# Designing a minibinder against phosphoribosyl-AMP cyclohydrolase

A proline sits one residue from the end of the target chain, offering a rigid, nonpolar ring to pack against. The target is phosphoribosyl-AMP cyclohydrolase from Francisellaceae, and the binder has 70 residues. All structures and binding effects here are predicted; none are measured.

Target sequence: MNKQDIDKALAKWKNGLLKISKTYREGGDYKQLAHDFIKDMYAYDNSEVLFKPTLASKKMFRGDLEGAVSYFVAGNDKYPEDNGFAIGPWADLEFENAGYIVQDNIGIVMGNKHLTQTNGNKVVANYTMGFKPNANGELQIVLHHSSLPYTPV

Starting binder: GRPPTEEDFELYKNHIMFHLVYFFPDEPDASEIADRALAKMYEDTGGDIFRLSPADILAYAKRAYAEYHQ

Co-folded model of the target and the binder:
């Protein structure tokens, strides 16, 4: 595993987010798409996954597939706080990475996600992701922590 | 407290924008609503926006949205 493998996994995550968003706007089966994407992208079937999405404030940690999918697309009564991060009108995402750690079969990256909506609106989140290869050698997320940038005092 | 810098306002606007795009994903004027929310935050605090909590910021974002659409 090297930095280029991590960058490909980040691009895969970006493309999945944008495809879910587009499928929602077009009236397609965005929920099934999100379920399949999260199951493939995150290692929930194979290991523990440590996930703290940006706007989860009550059930902050999404330690299973059900909770992760709910954060992306909402519509699950177990997670009434969710509005569906992925169903916003996202047009682009750029990673501005601060650094990488690659050791053995673990890759870690942190930086900023610069998100752009179809109307040009922009937001920024801080993120950390950790990756491990599955049995097929494909990188899956085992760690994902996102936050709003600290507002100063 | 110190006066807010341009960078401070950008960070606070980013926080407001995150709430608006999350709760109102179909809103085309989120940036203008965020500017209105930030202006009201500044006015109400006498320029000391740093004392506002995340819950306060959310309330300002939602109020600005509601007022914009009345």
């Amino acid at each position: 595993m090297n930095k280029q493998d991590i960058d490909k996994a980040l691009a895969k995550w970006k493309n999945g987010l944008l495809k879910i968003s587009k499928t929602y706007r077009e009236g397609g089966d965005y929920k099934q798409l999100a379920h399949d994407f999260i199951k493939d992208m995150y290692a929930y079937d194979n290991s523990e996954v440590l996930f703290k999405p940006t706007l989860a404030s009550k059930k902050m940690f999404r330690g299973d597939l059900e909770g992760a999918v709910s954060y992306f697309v909402a519509g699950n009564d177990k997670y009434p706080e969710d509005n569906g991060f992925a169903i916003g009108p996202w047009a682009d995402l750029e990673f501005e990475n601060a650094g990488y750690i690659v050791q053995d079969n673990i890759g870690i990256v942190m930086g900023n996600k610069h998100l752009t909506q179809t109307n040009g609106n922009k937001v920024v989140a801080n993120y950390t992701m950790g990756f491990k290869p599955n049995a097929n050698g494909e990188l899956q997320i085992v760690l994902h922590h996102s936050s709003l940038p600290y507002t100063p005092v | 407290g110190r006066p807010p810098t341009e960078e401070d306002f950008e960070l606070y606007k980013n926080h407001i924008m995150f709430h608006l795009v999350y709760f109102f994903p179909d809103e085309p004027d989120a940036s203008e609503i965020a500017d209105r929310a930030l202006a009201k935050m500044y006015e109400d605090t006498g320029g000391d926006i740093f004392r506002l909590s995340p819950a306060d910021i959310l309330a300002y974002a939602k109020r600005a949205y509601a007022e914009y659409h009345q």

That proline is the target's Pro152. The binder's first helix runs past it and across target strand residues 123 to 125. Each candidate is compared with the reference, the best design so far. Substitutions are always in the binder, and the residues they touch are the target's.

## Phe18Ile, Pro28Ile and Phe50Val

Phe18, in the first helix, packs against Leu55, Val123, Val124, Ala125 and Leu148. In loops, Pro28 makes a backbone hydrogen bond to Asn119, and Phe50 covers Pro152 and Val153. The predicted verdict is greatly reduced binding. No reliable complex emerges, possibly because two rings give way to smaller side chains.

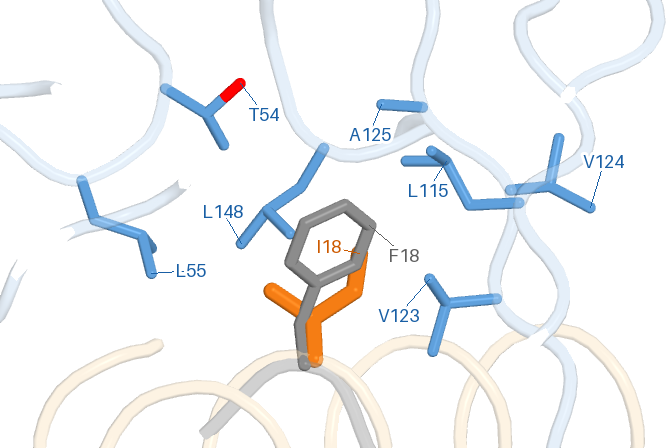
Phe18Ile near the target's Leu55, Val123 and Leu148, with the old side chain gray, the new one orange and target residues blue. The close-ups each come from a single predicted structure, whose polar contacts are dashed; some don't hold up in repeat predictions, and the text doesn't count them.

## Tyr22Met and Pro28Thr

Tyr22, in the first helix, touches Leu55, Asn83 and Phe85 and hydrogen-bonds to the Asn83 backbone; Pro28 bonds to Asn119. Together, the substitutions give a predicted affinity that is roughly conserved. Both bonds disappear, but Met22 keeps Leu55 and Phe85, and the binder's Phe18 gains Thr54. Nonpolar packing may suffice here. The reference stands.

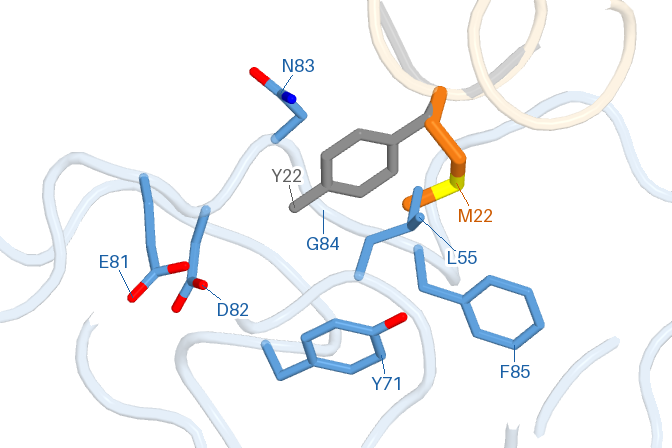
Tyr22Met beside the target's Leu55, Asn83 and Phe85.

## Asp8Asn, Phe18Ser and Pro25Ile

Asp8, in the first helix, rests on Pro152, Phe18 fills its nonpolar patch, and loop residue Pro25 grazes Gly88 and Pro89. In the model, this set hurts binding severely. Its placement is uncertain; a small, polar serine probably leaves the patch uncovered.

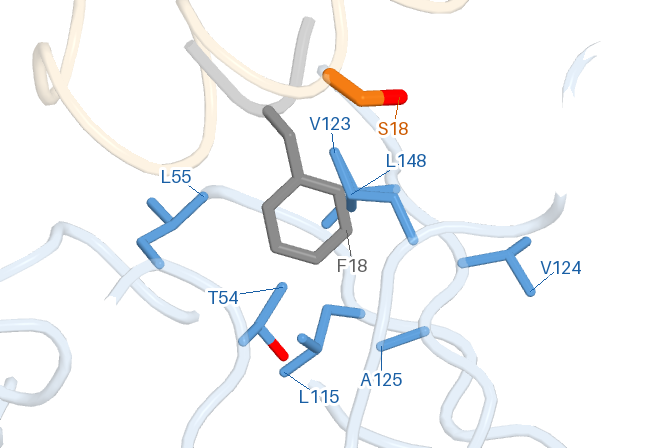
Phe18Ser with the target's Leu55, Val123 and Leu148.

## Asp8Leu and Phe18Met

Asp8 touches Pro152, while Phe18 spans Leu55, Leu148 and the strand. The predicted consequence for complex formation is a loss. Leu8 keeps Pro152, but Met18 misses Val124 and Ala125, suggesting that a flexible chain covers less than a ring.

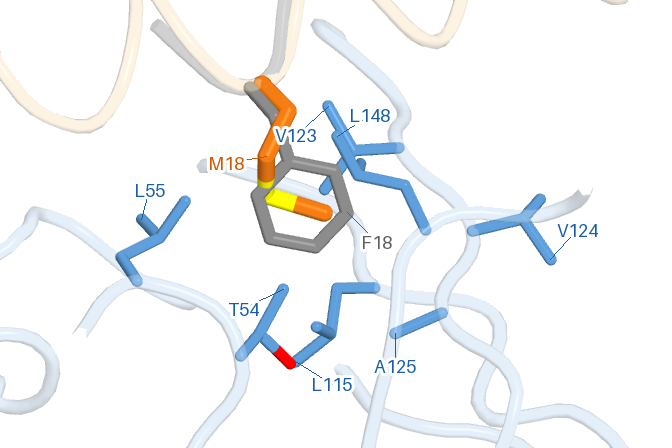
Phe18Met facing the target's Leu55, Val124 and Ala125.

## Arg2Gln and Phe18Arg

Arg2, in the opening loop, brushes Pro152 and Val153; Phe18 sits among aliphatic side chains. The computed verdict is sharply reduced binding. No dependable pose results, plausibly because burying a charge there is costly.

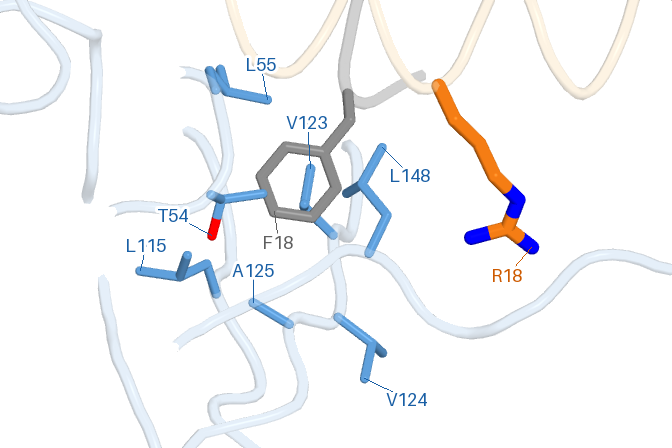
Phe18Arg among the target's Leu55, Val123 and Leu148.

## Phe18Tyr and Phe50Tyr

Phe18 lies on the nonpolar patch, and Phe50 on Pro152 and Val153. Introduced together, the tyrosines improve predicted affinity and give a new reference. Both keep their partners, and Tyr18 adds Thr54. Its hydroxyl may suit that polar edge, although either substitution could be responsible.

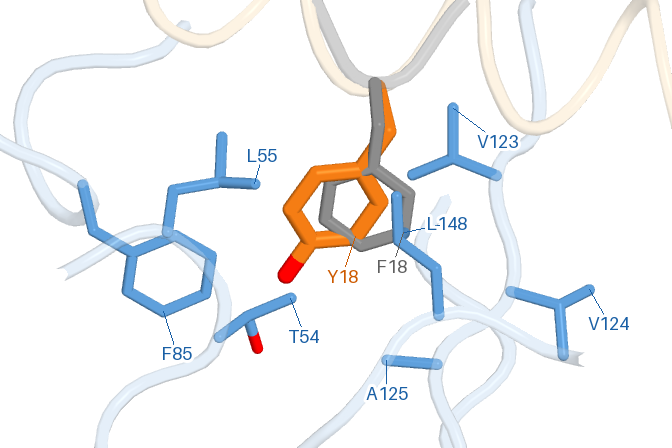
Phe18Tyr with the target's Thr54, Leu55 and Val123.

## Leu11Glu and Asn14Gly

In the first helix, Leu11 packs on Pro152, and Asn14 hydrogen-bonds to the Val124 backbone. This pair is predicted to hurt binding badly, leaving no credible pose. Glutamate brings charge to a nonpolar contact, while glycine removes a bonding side chain and may loosen the helix.

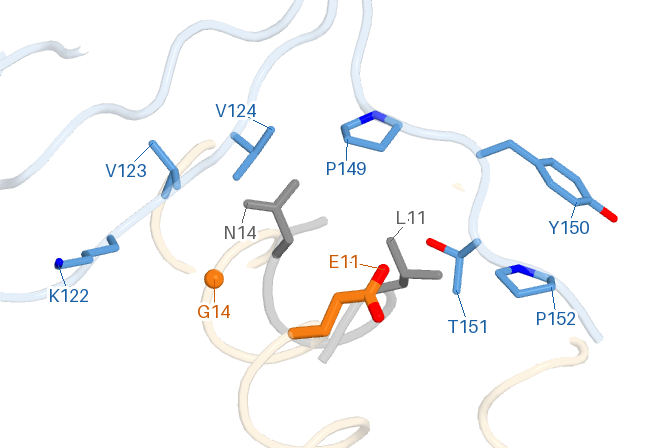
Leu11Glu and Asn14Gly near the target's Pro152 and Val124.

## His15Asp, Ala30Thr and Ala66Glu

His15, in the first helix, touches Leu148 and Thr151 and bonds to the Pro149 backbone. Ala30, in the second, grazes Asn121; Ala66, in the third, has no lasting partner. The modelled result is a gain in binding, so all three enter the reference. Asp15 keeps only Thr151, Thr30 skims Gln117 and Asn121, and Glu66 stays clear. The binder's Asn14 and Met17 gain Val123, but Tyr18 loses Val124. The contacts offer no clear explanation.

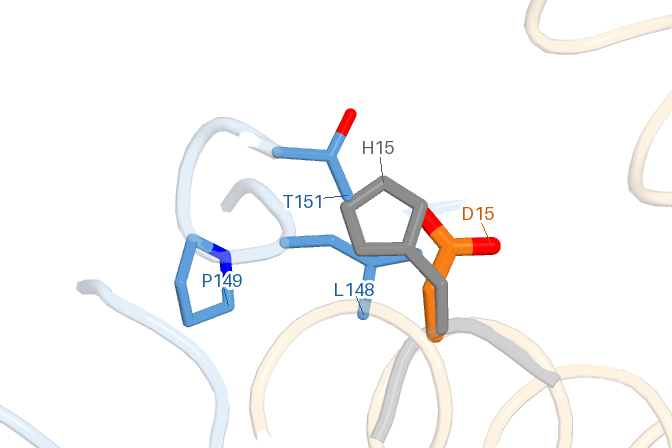
His15Asp beside the target's Leu148, Pro149 and Thr151.

## Val21Met, Ser31Glu and Tyr50Phe

Val21, in the first helix, meets Pro89, Trp90 and Gln117. Ser31, in the second, brushes Asn121, and Tyr50 covers Pro152 and Val153. The predicted verdict is reduced binding. Met21 trades Pro89 for Val123, while Glu31 and Phe50 keep the same partners. Methionine may fit less well, but the cause is not isolated.

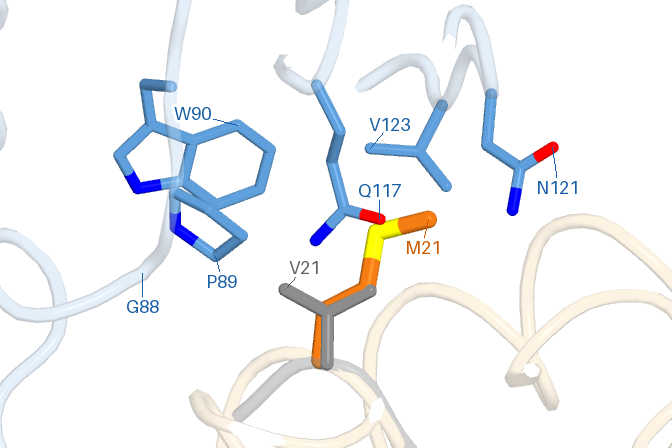
Val21Met near the target's Pro89, Trp90, Gln117 and Val123.

## Asp26Tyr and Pro54Lys

Neither loop residue Asp26 nor the binder's Pro54, in the third helix, touches the target consistently. The pair gives improved computed affinity and becomes the reference. Tyr26 packs against Tyr24, Arg25, Ile87, Gly88 and Pro89 and hydrogen-bonds to the Ile87 backbone; Lys54 only grazes Leu148. The ring's added surface is the likelier cause.

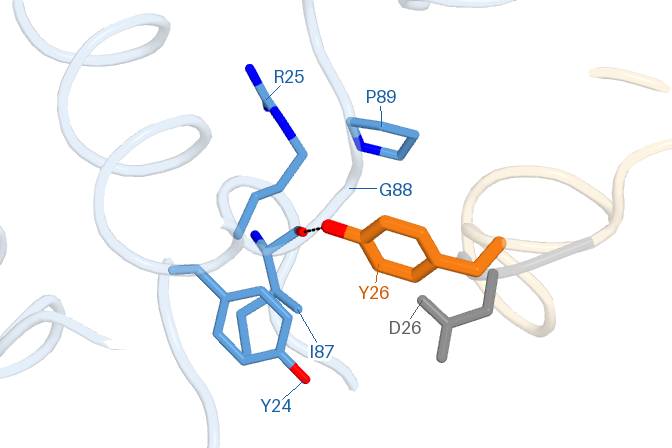
Asp26Tyr with the target's Tyr24, Arg25, Ile87 and Pro89.

## Tyr22Trp and Tyr50Val

Tyr22 now touches Leu55, Tyr71, Asn83 and Phe85, and Tyr50 covers Pro152 and Val153. In the prediction, this pair hurts binding. Trp22 adds Asp82 but loses the side-chain bond to Asn83. Val50 and the binder's Tyr12 both lose Pro152, which may matter more, since Met22 also lacks that bond in a candidate that holds level.

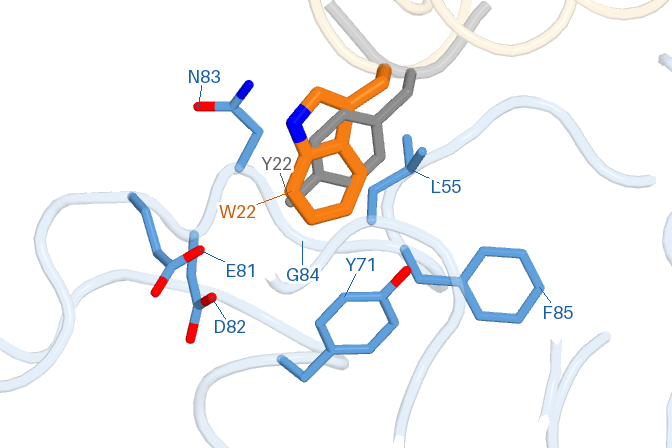
Tyr22Trp beside the target's Tyr71, Asp82, Asn83 and Phe85.

## Asn14His, Val21His and Tyr26Lys

Asn14 bonds to Val124, Val21 meets Trp90, Gln117 and Val123, and Tyr26 lies against Ile87 and its neighbours. The expected consequence is a large loss of binding. No trustworthy pose remains. The histidines may crowd their sites, and lysine may be repelled by the target's Arg25.

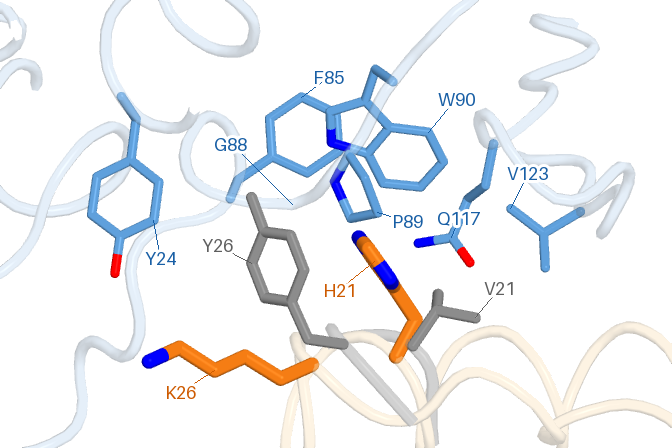
Val21His and Tyr26Lys, laid onto the earlier design's pose, near the target's Tyr24, Pro89 and Trp90.

## Arg2Ala, Met17Leu and Phe23Met

Arg2 now hydrogen-bonds to the Val153 backbone. In the first helix, Met17 touches Asn121 and Phe23 skims Asn83. The modelled verdict is reduced binding. Ala2 loses its hold and Met23 still only skims. Leu17 gains Val123, while the binder's Val21 loses it and Trp90, perhaps displaced by the branched leucine.

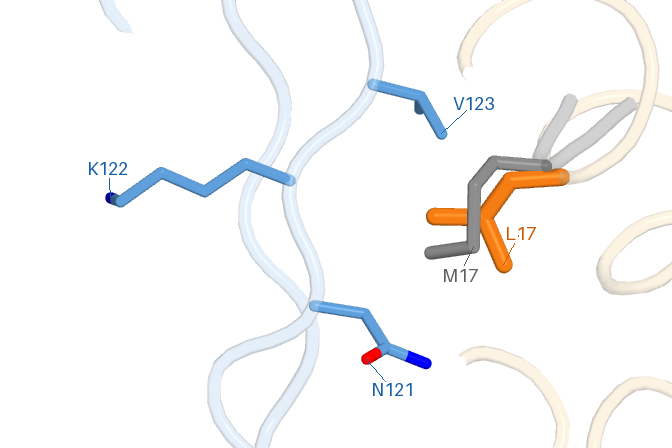
Met17Leu beside the target's Asn121 and Val123.

## Asp8Asn and Tyr18Leu

Asp8 rests on Pro152; Tyr18 covers its patch and now hydrogen-bonds to Thr54. With these substitutions, predicted affinity is severely compromised. Asn8 keeps Pro152, but Leu18 loses Thr54, Val124 and Ala125, and the binder's Tyr12 and Asp15 slip from Pro152 and Thr151, respectively. The ring probably helps seat the whole helix.

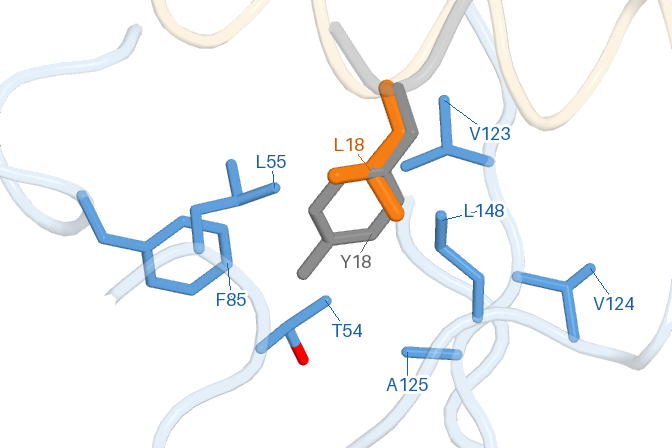
Tyr18Leu with the target's Thr54, Leu55, Val124 and Ala125.

## Pro28Lys and Tyr50Glu

Pro28 now only brushes Asn119, while Tyr50 packs on Pro152 and Val153. The pair is computed to hurt binding. Lys28 remains peripheral, Glu50 makes only glancing contact, and the binder's Tyr12 loses Pro152. A carboxylate seems ill suited to this nonpolar tail.

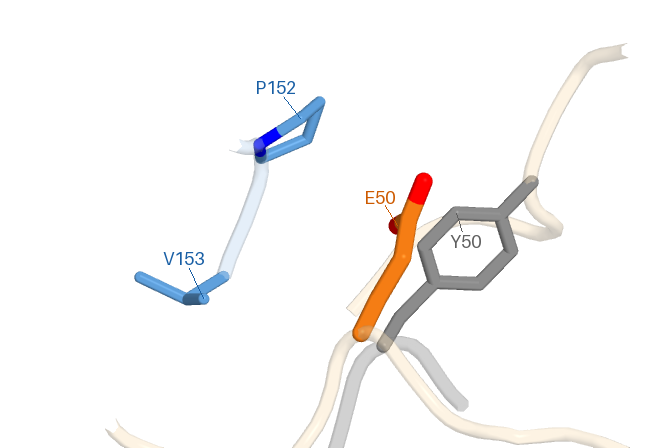
Tyr50Glu next to the target's Pro152 and Val153.

## Tyr12Ala and Lys54Gln

Tyr12, in the first helix, packs on Thr151 and Pro152 and bonds to the Pro152 backbone; Lys54 grazes Leu148. The predicted effect on complex formation is a loss. Gln54 still grazes Leu148, but Ala12 hardly reaches Thr151, and the binder's Asp15 loses it. The missing tyrosine is the likelier cause.

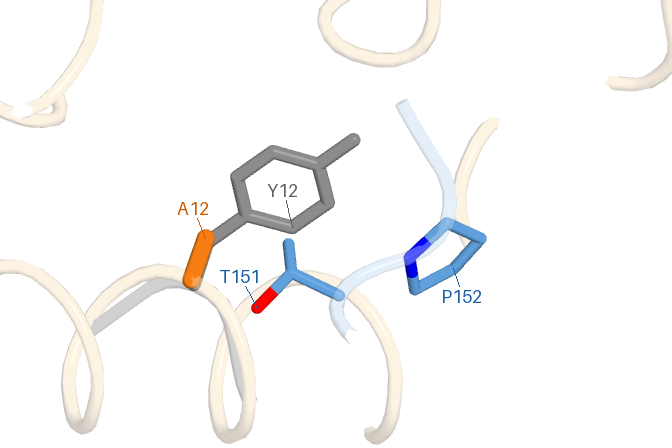
Tyr12Ala beside the target's Thr151 and Pro152.

## What this target wants from a binder

The best design carries Phe18Tyr, Phe50Tyr, His15Asp, Ala30Thr, Ala66Glu, Asp26Tyr and Pro54Lys. It is predicted to bind far better than the starting design, with a confidently modelled interface.

Best binder: GRPPTEEDFELYKNDIMYHLVYFFPYEPDTSEIADRALAKMYEDTGGDIYRLSKADILAYAKRAYEEYHQ

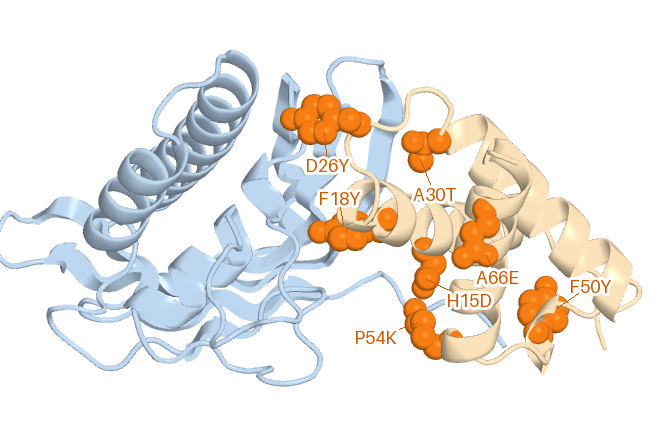
The whole complex, with the target pale blue, the binder pale orange and side chains that differ from the start as orange spheres.

The predictions favor an aromatic ring at binder position 18, covering the target's Leu55, Leu148 and strand, with tyrosine also bonding to Thr54. They favor binder Tyr26 against the target's Ile87 to Pro89, and binder Leu11, Tyr12 and Tyr50 around the target's Pro152. On the binder, Asn14 supplies a bond to the target's backbone, compact Val21 suits its site, and position 22 appears to accept tyrosine or methionine.

Because every candidate combines substitutions, these preferences are inferences. The predictions argue against nonaromatic residues at binder position 18, charges at 11 or 50, glycine or histidine at 14, and removing the rings at 12, 26 or 50.